The surface covered by this binder runs from one face of a helix, across an exposed β-strand and the loop after it, to an outlying tryptophan. It belongs to a bacterial DUF4265 domain-containing protein with this sequence: MEKVFISLNVVDGYPPVGVESVWAEKKDGNLYRIKNIPFYSKEVCFEDEVSTSKGSDGEAVFVAVVADEGNSTIRIIFFDGDESVPGLIMAEISNMGCSWEGMSKKFFSVNVPREVDFDEVVKYLEVKSEEGWLDYEYGKVRQ

The binder is a 70-residue miniprotein that meets this surface with a β-sheet, nearby loops and the end of a helix. Its starting sequence is: MLEDKYGNFTIEVYRYQLEEDSDTYFYFFFVYDEDGDYLFSRGIKANDDDFDDYDALEIAKEVVYERFLN

Co-folded model of the target and the binder:
């Protein structure tokens, strides 16, 4: 596995970094398949096929999505509280048919496959947000 | 909870069940570096009575190997 570097559009200090790196599988030429769920990108989803260019140090730099699997992304941040609650919520998200990765105990990125109803996932998260457990935001939406 | 060392990494595995008497389990694994800092986590949905926390641990080791040891 190799890393692909994605420039981010930082507005008012968010995202907190100007570049995100993602794990990817190299294909032919300058093409890569994305093999983790991005945490900040508004353009790239899990399993996207992307084109790249060489950066000044020879790194693979994201240029464009050339094919996708219809995946969408949602990001979740948990507030302070009962440490057992994030695990139960993420288990419910898995039960709906999503996959996810965590960057910390409080910050998760969710992949919503095309066969999973995006609006039903958002309805669940809105309930949990109203209960005070989390906030969420969209990444790239393809539904 | 299952904990194991893999190279310089620490891996923790947790199991969750959303409904009592369900045969569906969710396994989460958490990967920490040699300083104890959190690197990443993932969830696994299991609907197989032969799948247990040792199987989840093996999956976690494969991901760690592919990302950090390959």
């Amino acid at each position: 596995m190799e890393k692909v570097f994605i420039s981010l559009n930082v507005v008012d200090g968010y995202p907190p970094v100007g570049v995100e790196s993602v794990w990817a599988e190299k294909k032919d030429g300058n093409l890569y398949r994305i093999k983790n769920i991005p945490f900040y990108s508004k353009e790239v989803c899990f399993e996207d096929e992307v084109s790249t260019s060489k950066g000044s140090d020879g790194e693979a730099v994201f240029v464009a999505v050339v094919a996708d699997e219809g995946n969408s992304t949602i990001r979740i941040i948990f507030f302070d509280g009962d440490e057992s609650v994030p695990g139960l919520i993420m288990a419910e998200i898995s039960n709906m048919g999503c996959s996810w990765e965590g960057m910390s105990k409080k910050f998760f990125s969710v992949n919503v496959p095309r066969e999973v109803d995006f609006d039903e996932v958002v309805k669940y998260l809105e309930v949990k947000s109203e209960e005070g457990w989390l906030d969420y935001e969209y990444g790239k939406v393809r539904q | 909870m299952l904990e194991d060392k893999y190279g310089n990494f620490t891996i923790e595995v947790y199991r969750y069940q959303l409904e009592e008497d369900s045969d569906t389990y969710f396994y989460f694994f958490f990967v920490y570096d040699e300083d104890g800092d959190y690197l990443f986590s993932r969830g696994i949905k299991a609907n197989d009575d032969d799948f247990d926390d040792y199987d989840a641990l093996e999956i976690a080791k494969e991901v760690v190997y592919e990302r950090f040891l390959n």

Every structure and outcome described here comes from computation, and none from experiment. Each trial makes one or more swaps in the template, meaning the best design so far, and is judged against it.

The first trial, K45E, reverses a charge on the binder's fourth strand, where Lys45 grazes the target's Ser94 and Asn95. It ranks worse. Glu45 makes no lasting contact, though losing so faint a touch hardly explains the result.

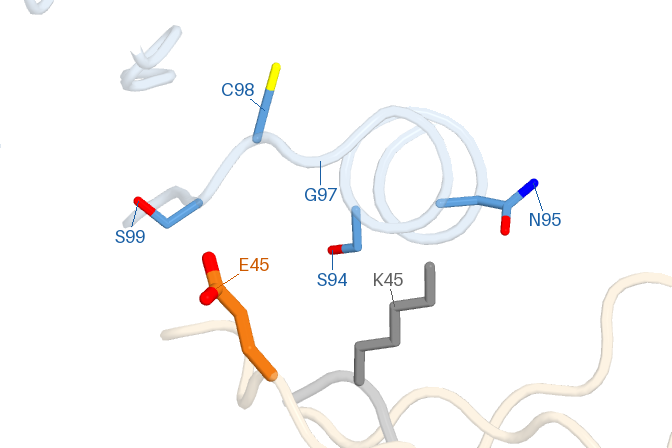
The K45E swap near target Ser94 and Asn95, with the old side chain gray, the new one orange and target residues blue. Dashes in these pictures mark polar contacts in a single prediction; a bond that most other predictions lack is treated as absent in the text.

S41A removes a hydroxyl from the same strand. The binder's Ser41 pairs backbone to backbone with target Gly102 and also hydrogen-bonds to that backbone through its side chain. Computed binding goes down. Ala41 keeps only the backbone pairing, and binder Tyr38 loses touch with target Lys105, so the hydroxyl may help seat this template.

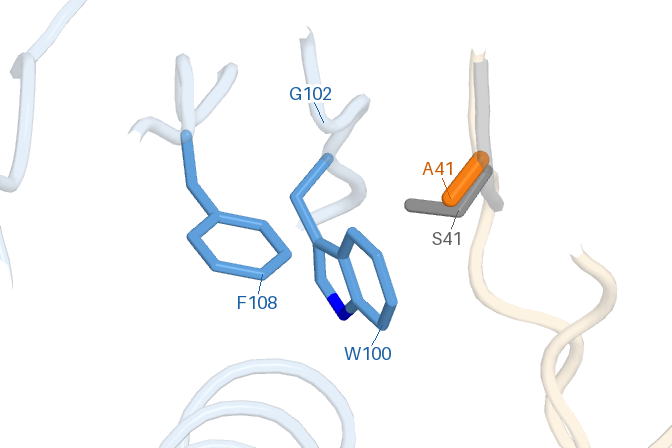
S41A beside target Trp100, Gly102 and Phe108.

On the binder's helix, Arg67 lies against target Trp23 and forms a salt bridge with Glu101. The swap R67L is predicted to weaken binding. Leucine still reaches Trp23, and binder Phe30 now meets target Lys105, but these contacts apparently cannot replace arginine's particular pairing with the glutamate.

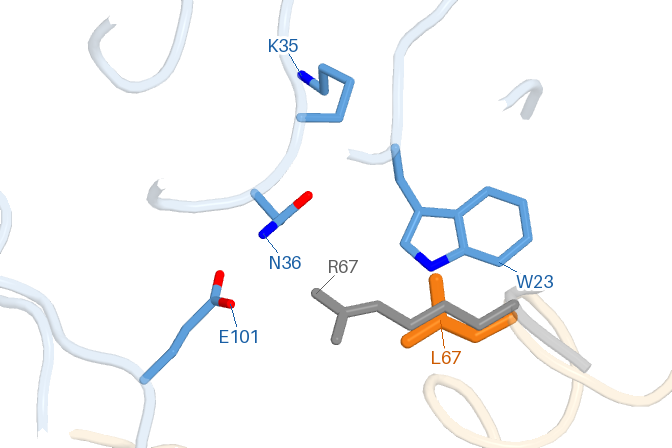
R67L with target Trp23, Lys35, Asn36 and Glu101.

R42V/G43F alters two neighbours on the binder's fourth strand: Arg42, which rests on target Glu101, and Gly43, which brushes Trp100. The design ranks far worse, and no reliable complex emerges. A phenyl ring may not fit where glycine approaches the target, although the loss of arginine could also be responsible.

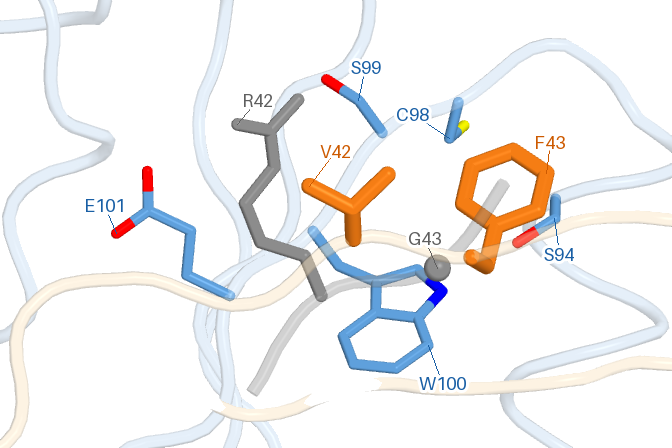
R42V/G43F facing target Ser99, Trp100 and Glu101.

R67Y puts an aromatic ring in place of the arginine that spans target Trp23 and Glu101. This variant is predicted to bind more weakly. Like leucine, tyrosine retains the tryptophan contact and gives up the salt bridge, suggesting again that covering Trp23 is only part of the job.

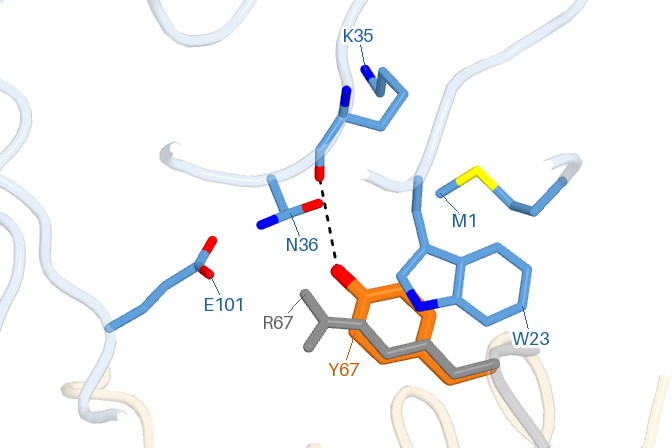
R67Y near target Met1, Trp23 and Glu101.

E12Y/S41N changes binder Glu12, which has no persistent target contact, together with Ser41, the partner of target Gly102. Computed binding falls sharply, leaving the binder's placement uncertain. The larger asparagine could disturb the closely paired strands, but its effect cannot be separated from the tyrosine's.

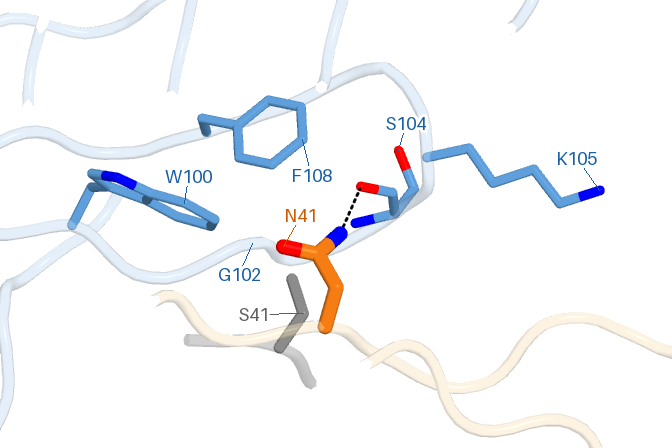
S41N with target Trp100, Gly102 and Ser104.

Phe40, on the binder's fourth strand, only skims target Glu101 and Gly102. F40S is predicted to diminish binding greatly, and the chains find no convincing arrangement. The interface contacts do not account for this; the ring may instead support the binder's own fold.

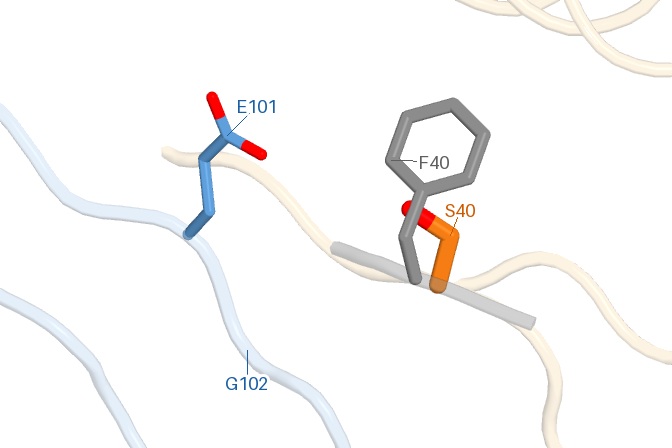
F40S beside target Glu101 and Gly102.

R67K keeps a positive charge on the side chain that contacts target Trp23 and Glu101. It ranks far worse, with no dependable binding geometry. Charge alone therefore seems insufficient. Arginine's flat guanidinium group can both lie against a ring and hydrogen-bond to a carboxylate, which may set it apart from all three replacements, though why lysine fares worst is unclear.

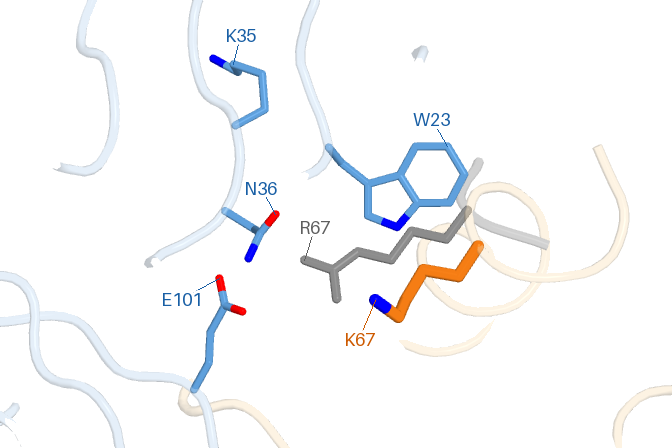
R67K with target Trp23, Asn36 and Glu101.

F26S/Y38Q exchanges two binder rings for polar groups. Phe26 covers Ala91, Ser94 and Asn95 on the target helix, while Tyr38 lies along target residues Gly102 to Lys105 and hydrogen-bonds to the Ser104 backbone. Computed binding declines. Ser26 reaches only Ala91, and Gln38 only Ser104. Elsewhere, binder Tyr16 gains Ala91 and binder Arg42 leaves Glu101. Reduced coverage is a plausible cause, at either swapped position or both.

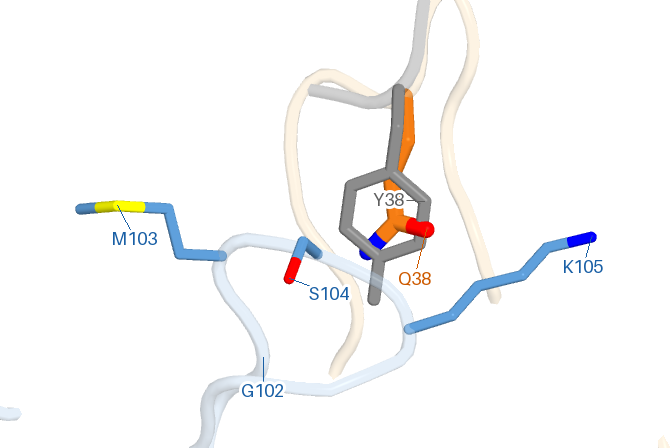
Y38Q along target Gly102, Met103, Ser104 and Lys105.

L18W enlarges a binder loop residue that sits against Ala91, Glu92 and Asn95 of the target helix. The design is predicted to bind much more weakly and cannot be placed with confidence. The indole is probably too bulky for a spot that accommodates leucine.

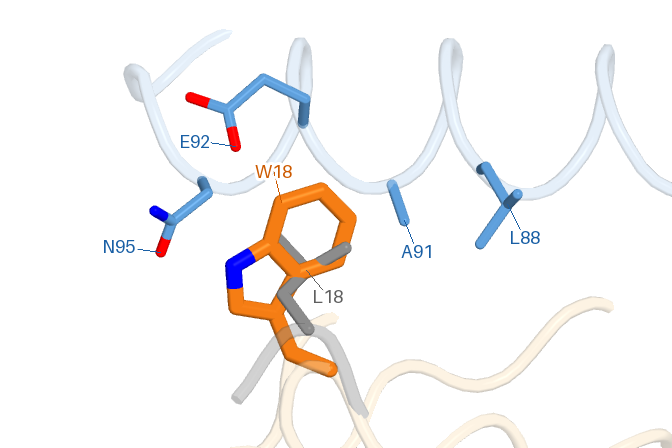
L18W against target Leu88, Ala91, Glu92 and Asn95.

Y38F removes only the hydroxyl from the binder tyrosine that follows the target loop and bonds to the Ser104 backbone. The swap is predicted to strengthen binding, and it enters the template. Phe38 lacks the hydrogen bond but still covers Gly102, Met103 and Ser104, while binder Phe30 picks up Lys105. A hydroxyl must shed water to join an interface, and this one's bond may not have repaid that cost.

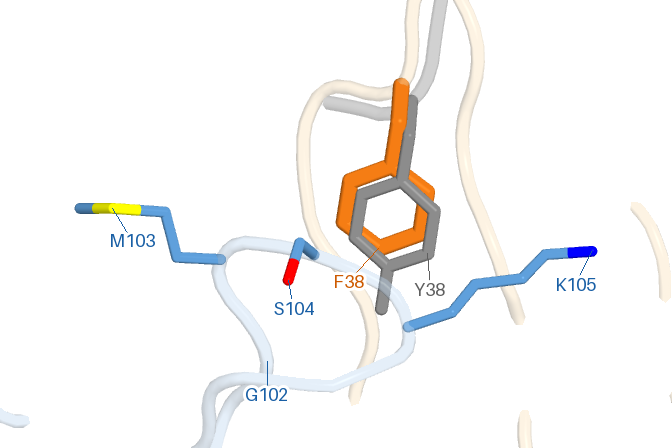
Y38F alongside the target stretch from Gly102 to Lys105.

In the new template, binder Tyr16 rests on target Gly87, and binder Glu66 lightly touches target Met1. Y16K/E66V ranks far worse. Lys16 shifts to Leu88 and Ala91, and Val66 settles on Met1, but the binder's Phe28, Phe38 and Arg42 lose Met90, Gly102 and Glu101, respectively. The pair seems to gain contacts at the edges while unsettling the centre.

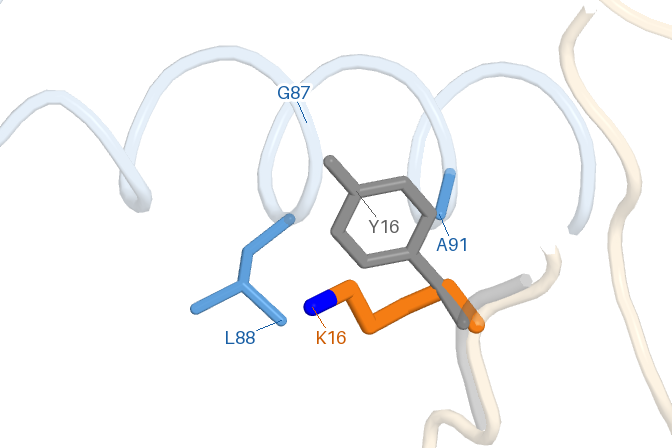
Y16K near target Gly87, Leu88 and Ala91.

F28H/R42K changes the binder's third and fourth strands. Phe28 nestles among target Gly87, Met90, Ala91 and Trp100, and Arg42 leans on Glu101. Computed binding goes up sharply, and both swaps join Y38F in the template. His28 and Lys42 touch the same residues as their predecessors, so those contacts do not explain the gain, and neither swap can be credited alone.

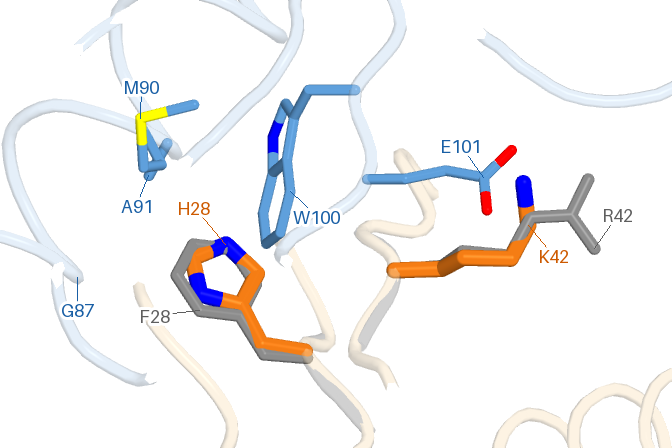
F28H/R42K with target Gly87, Met90, Ala91, Trp100 and Glu101.

F38H/G43I replaces the binder ring now spanning target Gly102 to Lys105, along with the glycine that just reaches Trp100. Predicted binding is far weaker, and no trustworthy model of the complex results. Both trials that enlarge Gly43 end this way, which hints at crowding, although each carries a second swap.

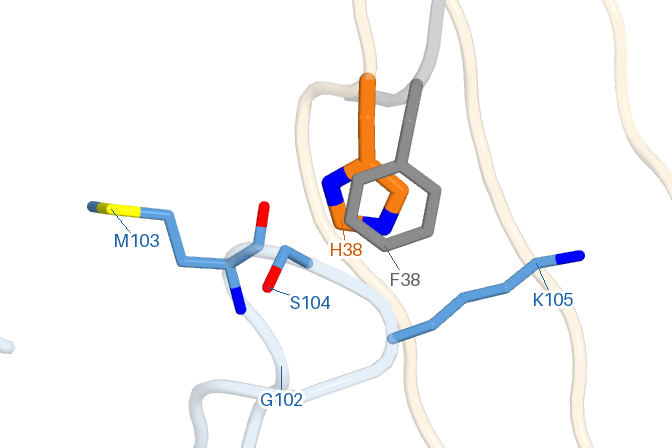
F38H beside target Gly102, Met103, Ser104 and Lys105.

S41A now recurs in the current template, where the serine still bonds to target Gly102 through both backbone and side chain. The ranking is essentially unchanged, and the swap is not kept. Ala41 preserves only the backbone bond, and binder Phe38 loses target Lys105. However, binder Glu12 forms a salt bridge with that lysine, and binder Lys45 hydrogen-bonds to target Asn95. These gains may offset a loss that was costly in the starting design.

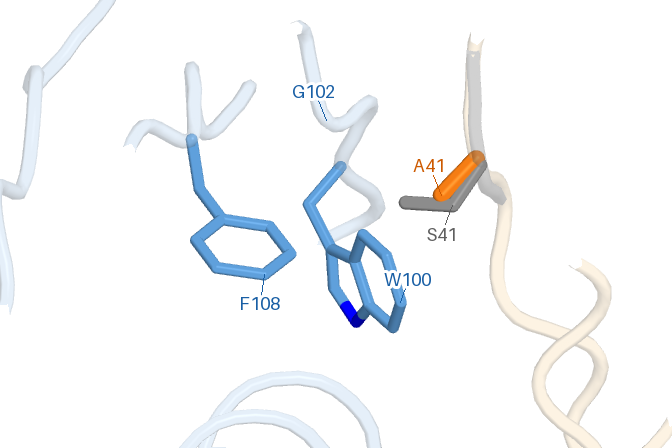
S41A in the updated template, with target Trp100, Gly102 and Phe108.

Y16M substitutes a flexible chain for the binder ring lying over target Gly87 and Leu88. It is predicted to diminish binding. Met16 keeps both contacts, yet binder His28 loses Met90 and Ala91, and binder Phe38 loses Lys105. The tyrosine may help hold the sheet in position against the target.

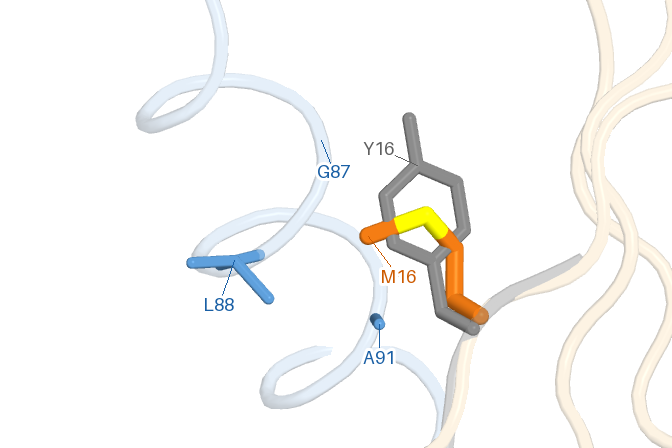
Y16M over target Gly87, Leu88 and Ala91.

H28A trims away the binder ring that meets target Gly87, Met90, Ala91 and Trp100. Computed binding stays about level, and the template retains histidine. Ala28 touches only Trp100, but binder Tyr16 gains Ala91, and binder Gly43 forms a backbone hydrogen bond with Trp100. A smaller side chain may let the strands pair further, making up for the lost packing.

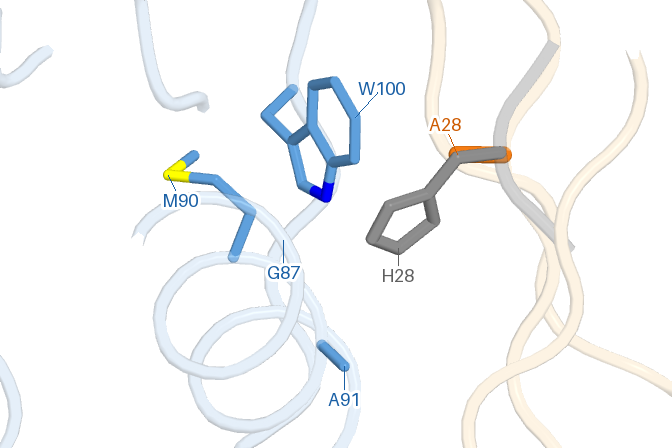
H28A among target Gly87, Met90, Ala91 and Trp100.

The best design overall carries F28H/Y38F/R42K, ranks far better than the start and has a confidently predicted interface. Its sequence is: MLEDKYGNFTIEVYRYQLEEDSDTYFYHFFVYDEDGDFLFSKGIKANDDDFDDYDALEIAKEVVYERFLN

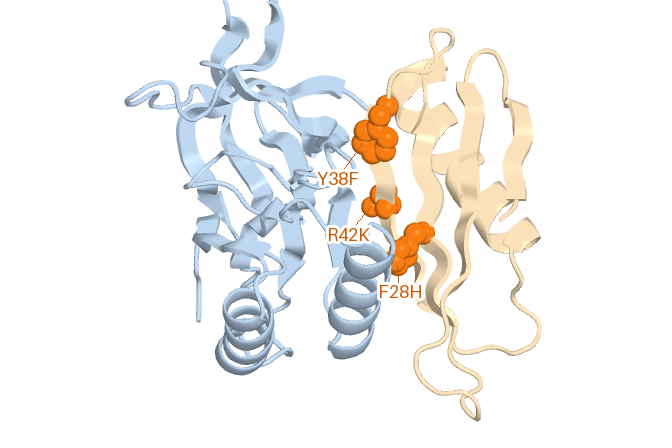
The final complex, with the target pale blue, the binder pale orange and side chains that differ from the start as orange spheres.

For this target, the predictions favor a binder that pairs with the exposed strand and covers the surface on either side. The binder's Ser41 supplies the pairing with target Gly102, and its hydroxyl matters in some settings. Over the target helix, the favored side chains are Tyr16, a moderately sized Leu18 and probably Phe26, while position 28 accepts histidine or alanine in the presence of Lys42. The target loop suits phenylalanine at binder position 38, with Phe30 and Tyr32 engaging target Lys105. Binder Arg67 and Phe68 cover target Trp23, and the arginine also bridges to Glu101.

The predictions argue against replacing the binder's Arg67, even with lysine, and against tryptophan at 18, methionine at 16, serine at 40 or glutamate at 45. Less certainly, they also argue against added bulk at positions 41 and 43, where the two backbones come close.